Side-chain changes in a nanobody against an Rrf2 family protein

The target is an Rrf2 family protein from Desulfovibrio: MKLSAKTRYAARILFYMAKHVMNEPISSNLLAAKTGISSQFIEQILRQLRLAGITGSVRGAKGGHILLRKPEELTFGCIVKLMEGGIELAGCLENPRNCSRFGDCAVRKAWESLQGTLDGALESITMEDLLRDKELFSAL

The starting design is a nanobody: QLQLVESGGGLVQAGGSLRLSCTASGSSYAMGWFRQGPGKEREFVAVIRSSSDITYYVDSVKGRFTISRDNAKNTLYLQMNSLKSEDTAVYYCAAMGRSDGEFAYWGKGTRVTVSS

All structures and binding effects described here are computed, and nothing has been measured. Residues are numbered sequentially along each chain, not by an antibody scheme.

The nanobody lies across the target's strand residues 55 to 58, 66 and 67 and the neighbouring loops. Its Phe34, Phe44 and Phe103 gather around target Val58, while its Tyr29, Arg49 and Ile54 meet target Leu68. Binder Tyr56 rests against target Asn23, Glu24, Pro25 and Ile66 and hydrogen bonds to the backbone of Leu67. In the nanobody's third binding loop, the backbones of Asp100 and Gly101 bond to target Arg50 and Ser57, respectively. Each candidate is built from and compared with the template, meaning the best design so far.

1. Changing tyrosine 56 to tryptophan is predicted to be very harmful. The tyrosine lies between target Pro25 and Ile66 and bonds to the Leu67 backbone, but with tryptophan the nanobody has no reliable placement. In this template, the larger ring may be unable to fit or to replace that bond.

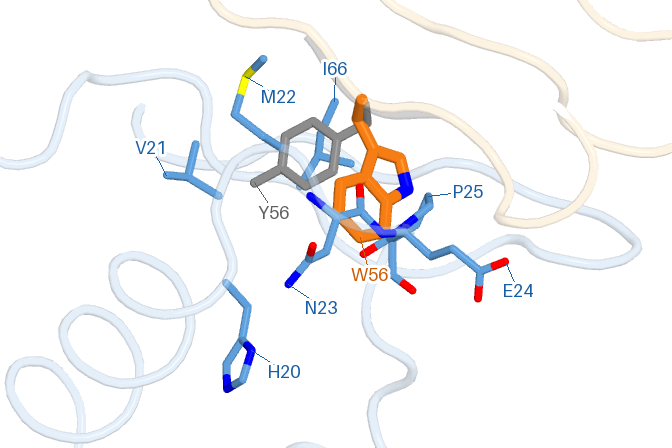
Tyrosine 56 to tryptophan, laid onto the template's pose, with the old side chain gray, the new one orange, and target residues including Asn23, Pro25 and Ile66 blue. In every panel, a dashed line is a polar contact in that particular model; the text follows the consensus of the predictions, so the two can differ.

2. Serine 52 to lysine together with glycine 101 to leucine is expected to hurt badly. Ser52 only grazes target Lys70, and Gly101 pairs its backbone with that of target Ser57. The candidate finds no dependable pose. Repulsion between lysines and crowding at the strand are both plausible causes, and the pair cannot separate them.

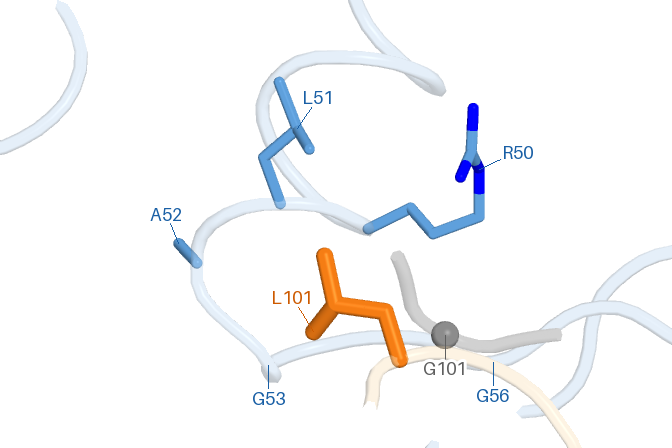
Glycine 101 to leucine, with target Arg50 to Gly53 and Gly56.

3. Tyrosine 29 to leucine is predicted to be neutral, so tyrosine stays. Its hydrogen bond to the target's Gly53 backbone and its contact with Leu68 disappear, and leucine touches nothing steadily. Binder Met96 settles against target Gly56 and Leu68, and binder Tyr56 trades target Pro25 for Val21, shifts that may offset the loss.

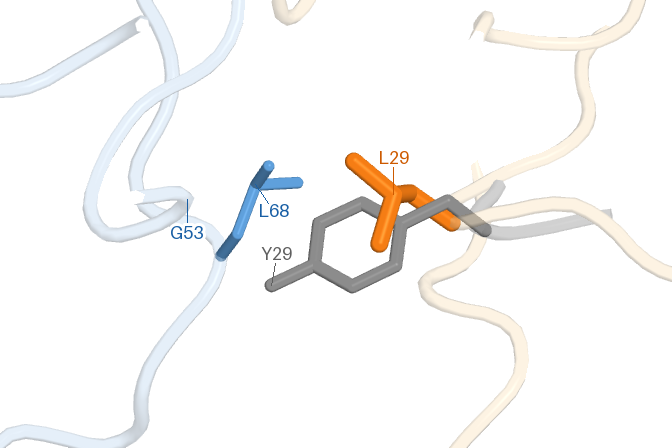
Tyrosine 29 to leucine, beside target Gly53 and Leu68.

4. The change of aspartate 100 to tyrosine is expected to hurt severely. Asp100 bonds through its backbone to target Arg50, whereas the candidate cannot be placed with confidence. A short acidic side chain probably suits the arginine's surroundings better than a bulky neutral ring.

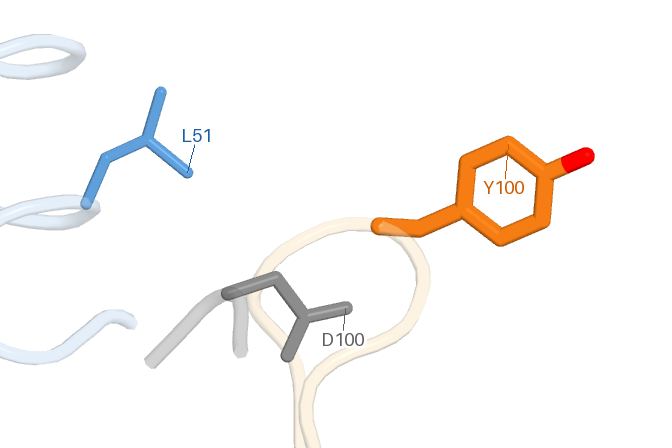
Aspartate 100 to tyrosine, laid onto the template's pose near target Leu51.

5. On its own, glycine 101 to threonine is predicted to be very harmful. The template's backbone bond to target Ser57 gives way to an uncertain pose. Glycine allows a close approach and unusual backbone angles, and this loop may need either, which would also fit the result with leucine.

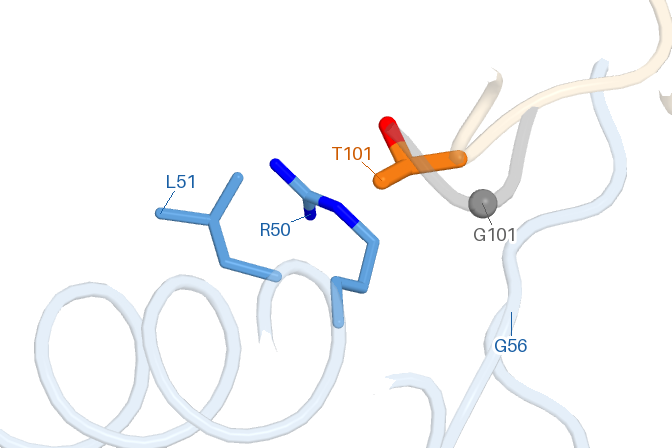
Glycine 101 to threonine, with target Arg50, Leu51 and Gly56.

6. Combining tyrosine 56 to leucine with methionine 96 to isoleucine is expected to hurt greatly. Leucine lacks the hydroxyl that tyrosine offers the target's Leu67 backbone, while Met96 only brushes target Gly56, Ser57, Ile66 and Leu68. No trustworthy complex emerges, and neither change can be blamed alone.

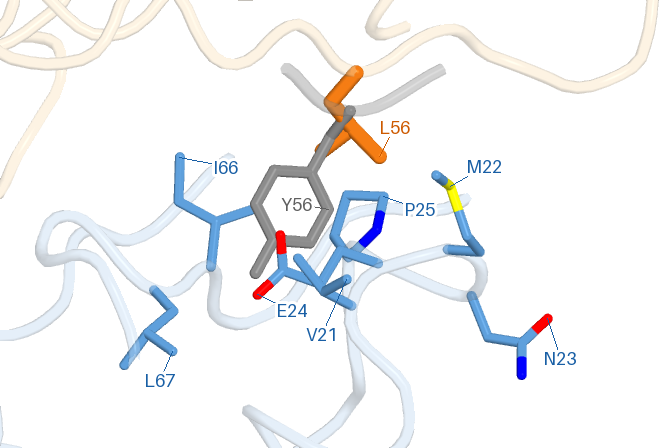
Tyrosine 56 to leucine, with target Val21 to Pro25, Ile66 and Leu67.

7. Pairing serine 52 to aspartate with methionine 96 to isoleucine is expected to help, and both enter the template. Glancing contacts become steady ones: Asp52 meets target Lys70, and Ile96 leans on target Leu68. Opposite charges and hydrophobic packing could each contribute. Elsewhere, binder Arg49 gains a bond to the target's Leu67 backbone and binder Glu102 reaches target Arg50. Binder Tyr29 loses its bond to target Gly53, and binder Glu43 and Phe44 lose their links to target Ala61.

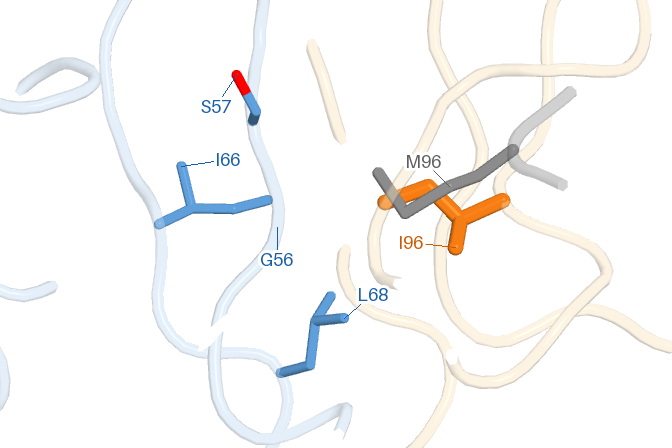
Methionine 96 to isoleucine, with target Gly56, Ser57, Ile66 and Leu68.

8. Tyrosine 56 to methionine is predicted to be harmless but brings no gain and is not kept. Methionine loses target Val21 while holding Asn23, Glu24, Pro25 and Ile66. In this template the tyrosine no longer bonds to target Leu67, so a flexible nonpolar chain can apparently do much the same job.

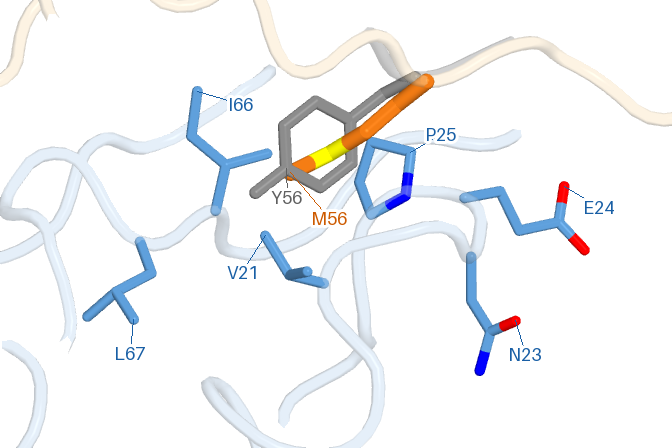
Tyrosine 56 to methionine, among target Val21, Asn23, Glu24, Pro25 and Ile66.

9. Changing tyrosine 56 to tryptophan is predicted to be helpful this time, and the candidate becomes the template. Tryptophan gives up packing on target Val21, still covers Glu24, Pro25 and Ile66, and hydrogen bonds to the Asn23 backbone. The contrast with candidate 1 shows that context matters. With Asp52 and Ile96 present, binder Arg49 holds target Leu67, which may free position 56 to take a different ring.

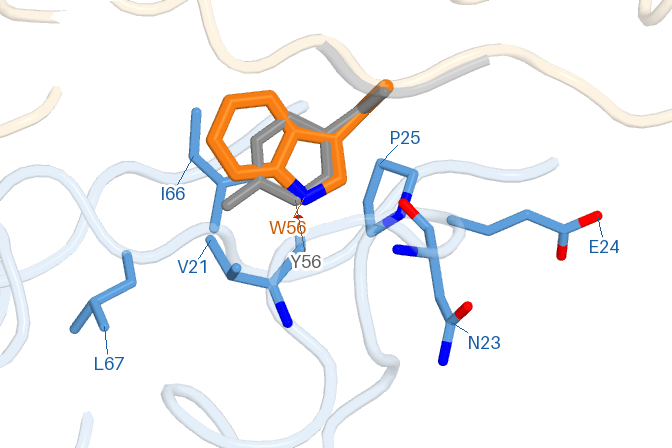
Tyrosine 56 to tryptophan, among target Val21, Asn23, Glu24, Pro25 and Ile66.

10. Arginine 49 to tryptophan is expected to hurt badly. Arginine lies along target Leu68 and bonds to the Leu67 backbone, while the tryptophan candidate has no convincing pose. A rigid ring probably cannot imitate a slender chain with a hydrogen-bonding tip.

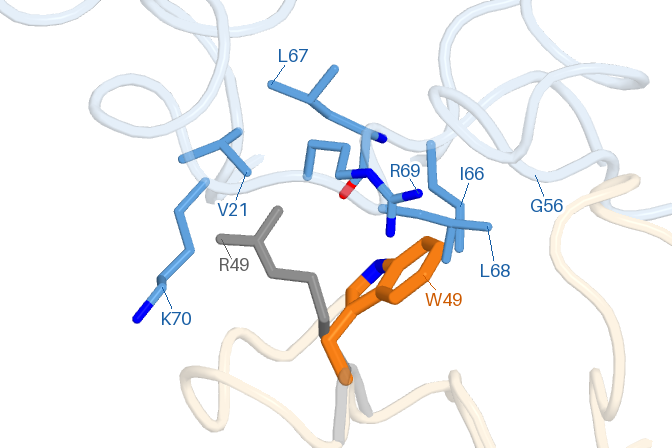
Arginine 49 to tryptophan, laid onto the template's pose near target Ile66 to Lys70.

11. For serine 99 to lysine, the predicted effect is neutral, and serine remains. A backbone bond with target Gly53 is exchanged for contact with target Ala52, seemingly an even trade.

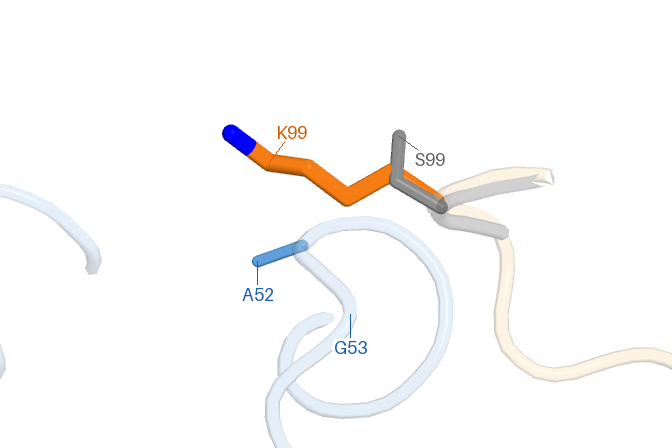
Serine 99 to lysine, beside target Ala52 and Gly53.

12. Tyrosine 29 to leucine is now expected to help, and it joins the template. The tyrosine merely skims target Leu68 and Arg69, whereas leucine settles against Leu68. Unlike in candidate 3, there is no bond from this position to target Gly53 left to lose, which may explain the difference. Binder Asp100 also swaps its backbone bond to target Arg50 for a salt bridge and gains contact with target Leu51.

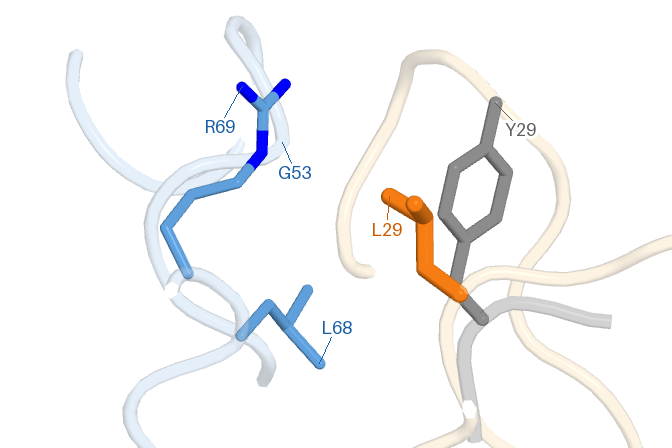
Tyrosine 29 to leucine, with target Gly53, Leu68 and Arg69.

13. Together, serine 99 to glutamate and aspartate 100 to serine are predicted to be harmful. The backbone bond with target Gly53 and the salt bridge to target Arg50 vanish, and both new residues only graze the surface. Binder Glu102 also loses its salt bridge to target Arg59. Lost charge pairing is a likely cause, though each change's share is unknown.

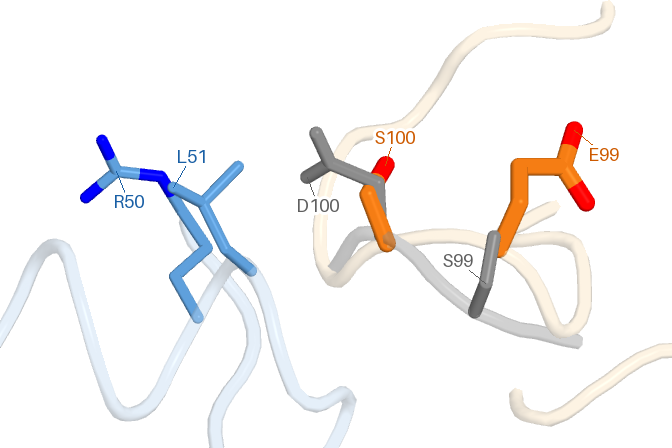
Serine 99 to glutamate and aspartate 100 to serine, with target Arg50 and Leu51.

14. Isoleucine 96 to leucine is expected to hurt greatly. Both isomers touch target Leu68, so that contact does not explain it. However, binder Leu29 leaves target Leu68, binder Ser99 loses its bond with target Gly53, and binder Asp100 falls back from a salt bridge to a backbone bond with target Arg50. The branching of isoleucine may help position the surrounding loops.

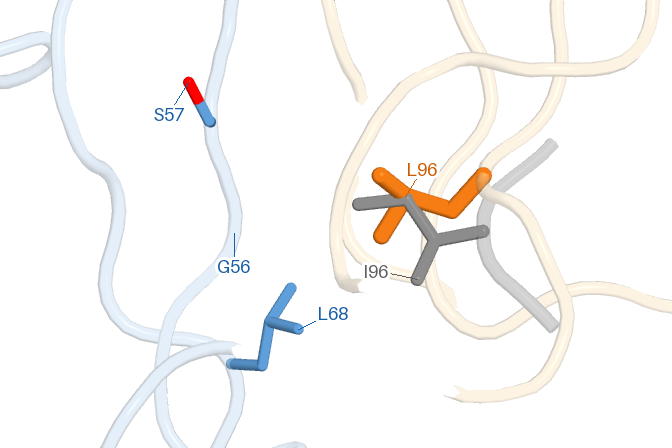
Isoleucine 96 to leucine, with target Gly56, Ser57 and Leu68.

15. Changing serine 99 to asparagine is predicted to be harmless, with no benefit to carry forward. Both residues bond to target Gly53 through the backbone, which needs no particular side chain.

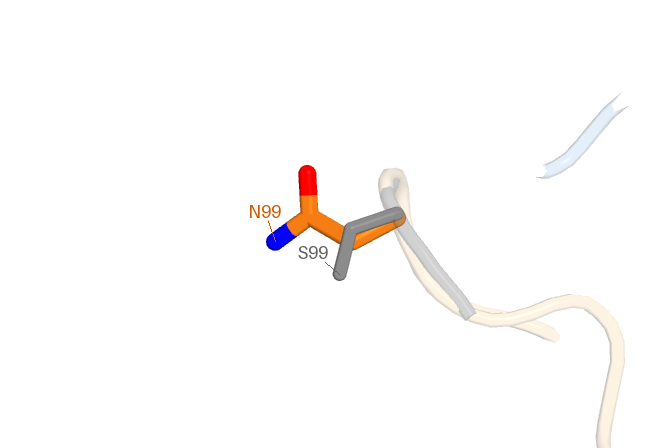
Serine 99 to asparagine, with no target residue close enough to draw.

16. Serine 99 to arginine is expected neither to help nor to hurt, and the template stands. The backbone bond with target Gly53 persists and the long side chain adds no contact, suggesting that it points toward solvent.

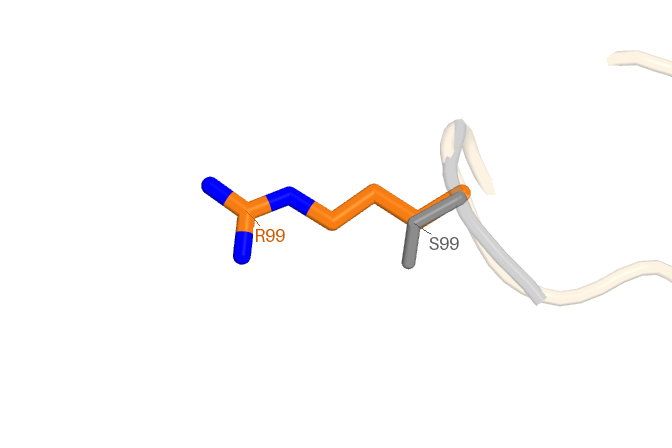
Serine 99 to arginine, with no target residue near enough to show.

The best design overall is candidate 12, which is predicted to bind far better than the start and has a confidently modelled interface. It carries tyrosine 29 to leucine, serine 52 to aspartate, tyrosine 56 to tryptophan and methionine 96 to isoleucine.

Its sequence is: QLQLVESGGGLVQAGGSLRLSCTASGSSLAMGWFRQGPGKEREFVAVIRSSDDITWYVDSVKGRFTISRDNAKNTLYLQMNSLKSEDTAVYYCAAIGRSDGEFAYWGKGTRVTVSS

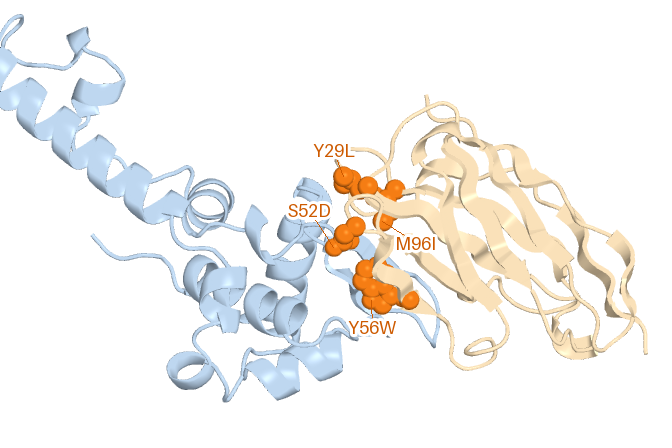
The whole final complex, with the target pale blue, the binder pale orange and the side chains that differ from the start as orange spheres.

Against this target, the predictions favor a binder that surrounds target Leu68 with leucine at 29, isoleucine at 96 and the stem of arginine at 49, which also bonds to the target's Leu67 backbone. Binder Phe34 and Phe44 cover target Val58, though no alternatives are tested. Aspartate at 52, favored jointly with Ile96, faces target Lys70. Once that pair is present, tryptophan is preferred at 56, where it spans target Asn23 to Pro25 and Ile66 and, in the final model, bonds to the Val21 backbone. The benefit of Leu29 likewise depends on earlier changes.

In the third binding loop, the predictions favor glycine at 101 for backbone pairing with target Arg50 and Ser57, flanked by binder Asp100 and Glu102, whose acids meet target Arg50 and Arg59. Position 99 tolerates several polar or basic side chains without gain. The changes to avoid are bulky rings at 49 or 100, an added side chain at 101, leucine at 96, and combinations that break this loop's salt bridges.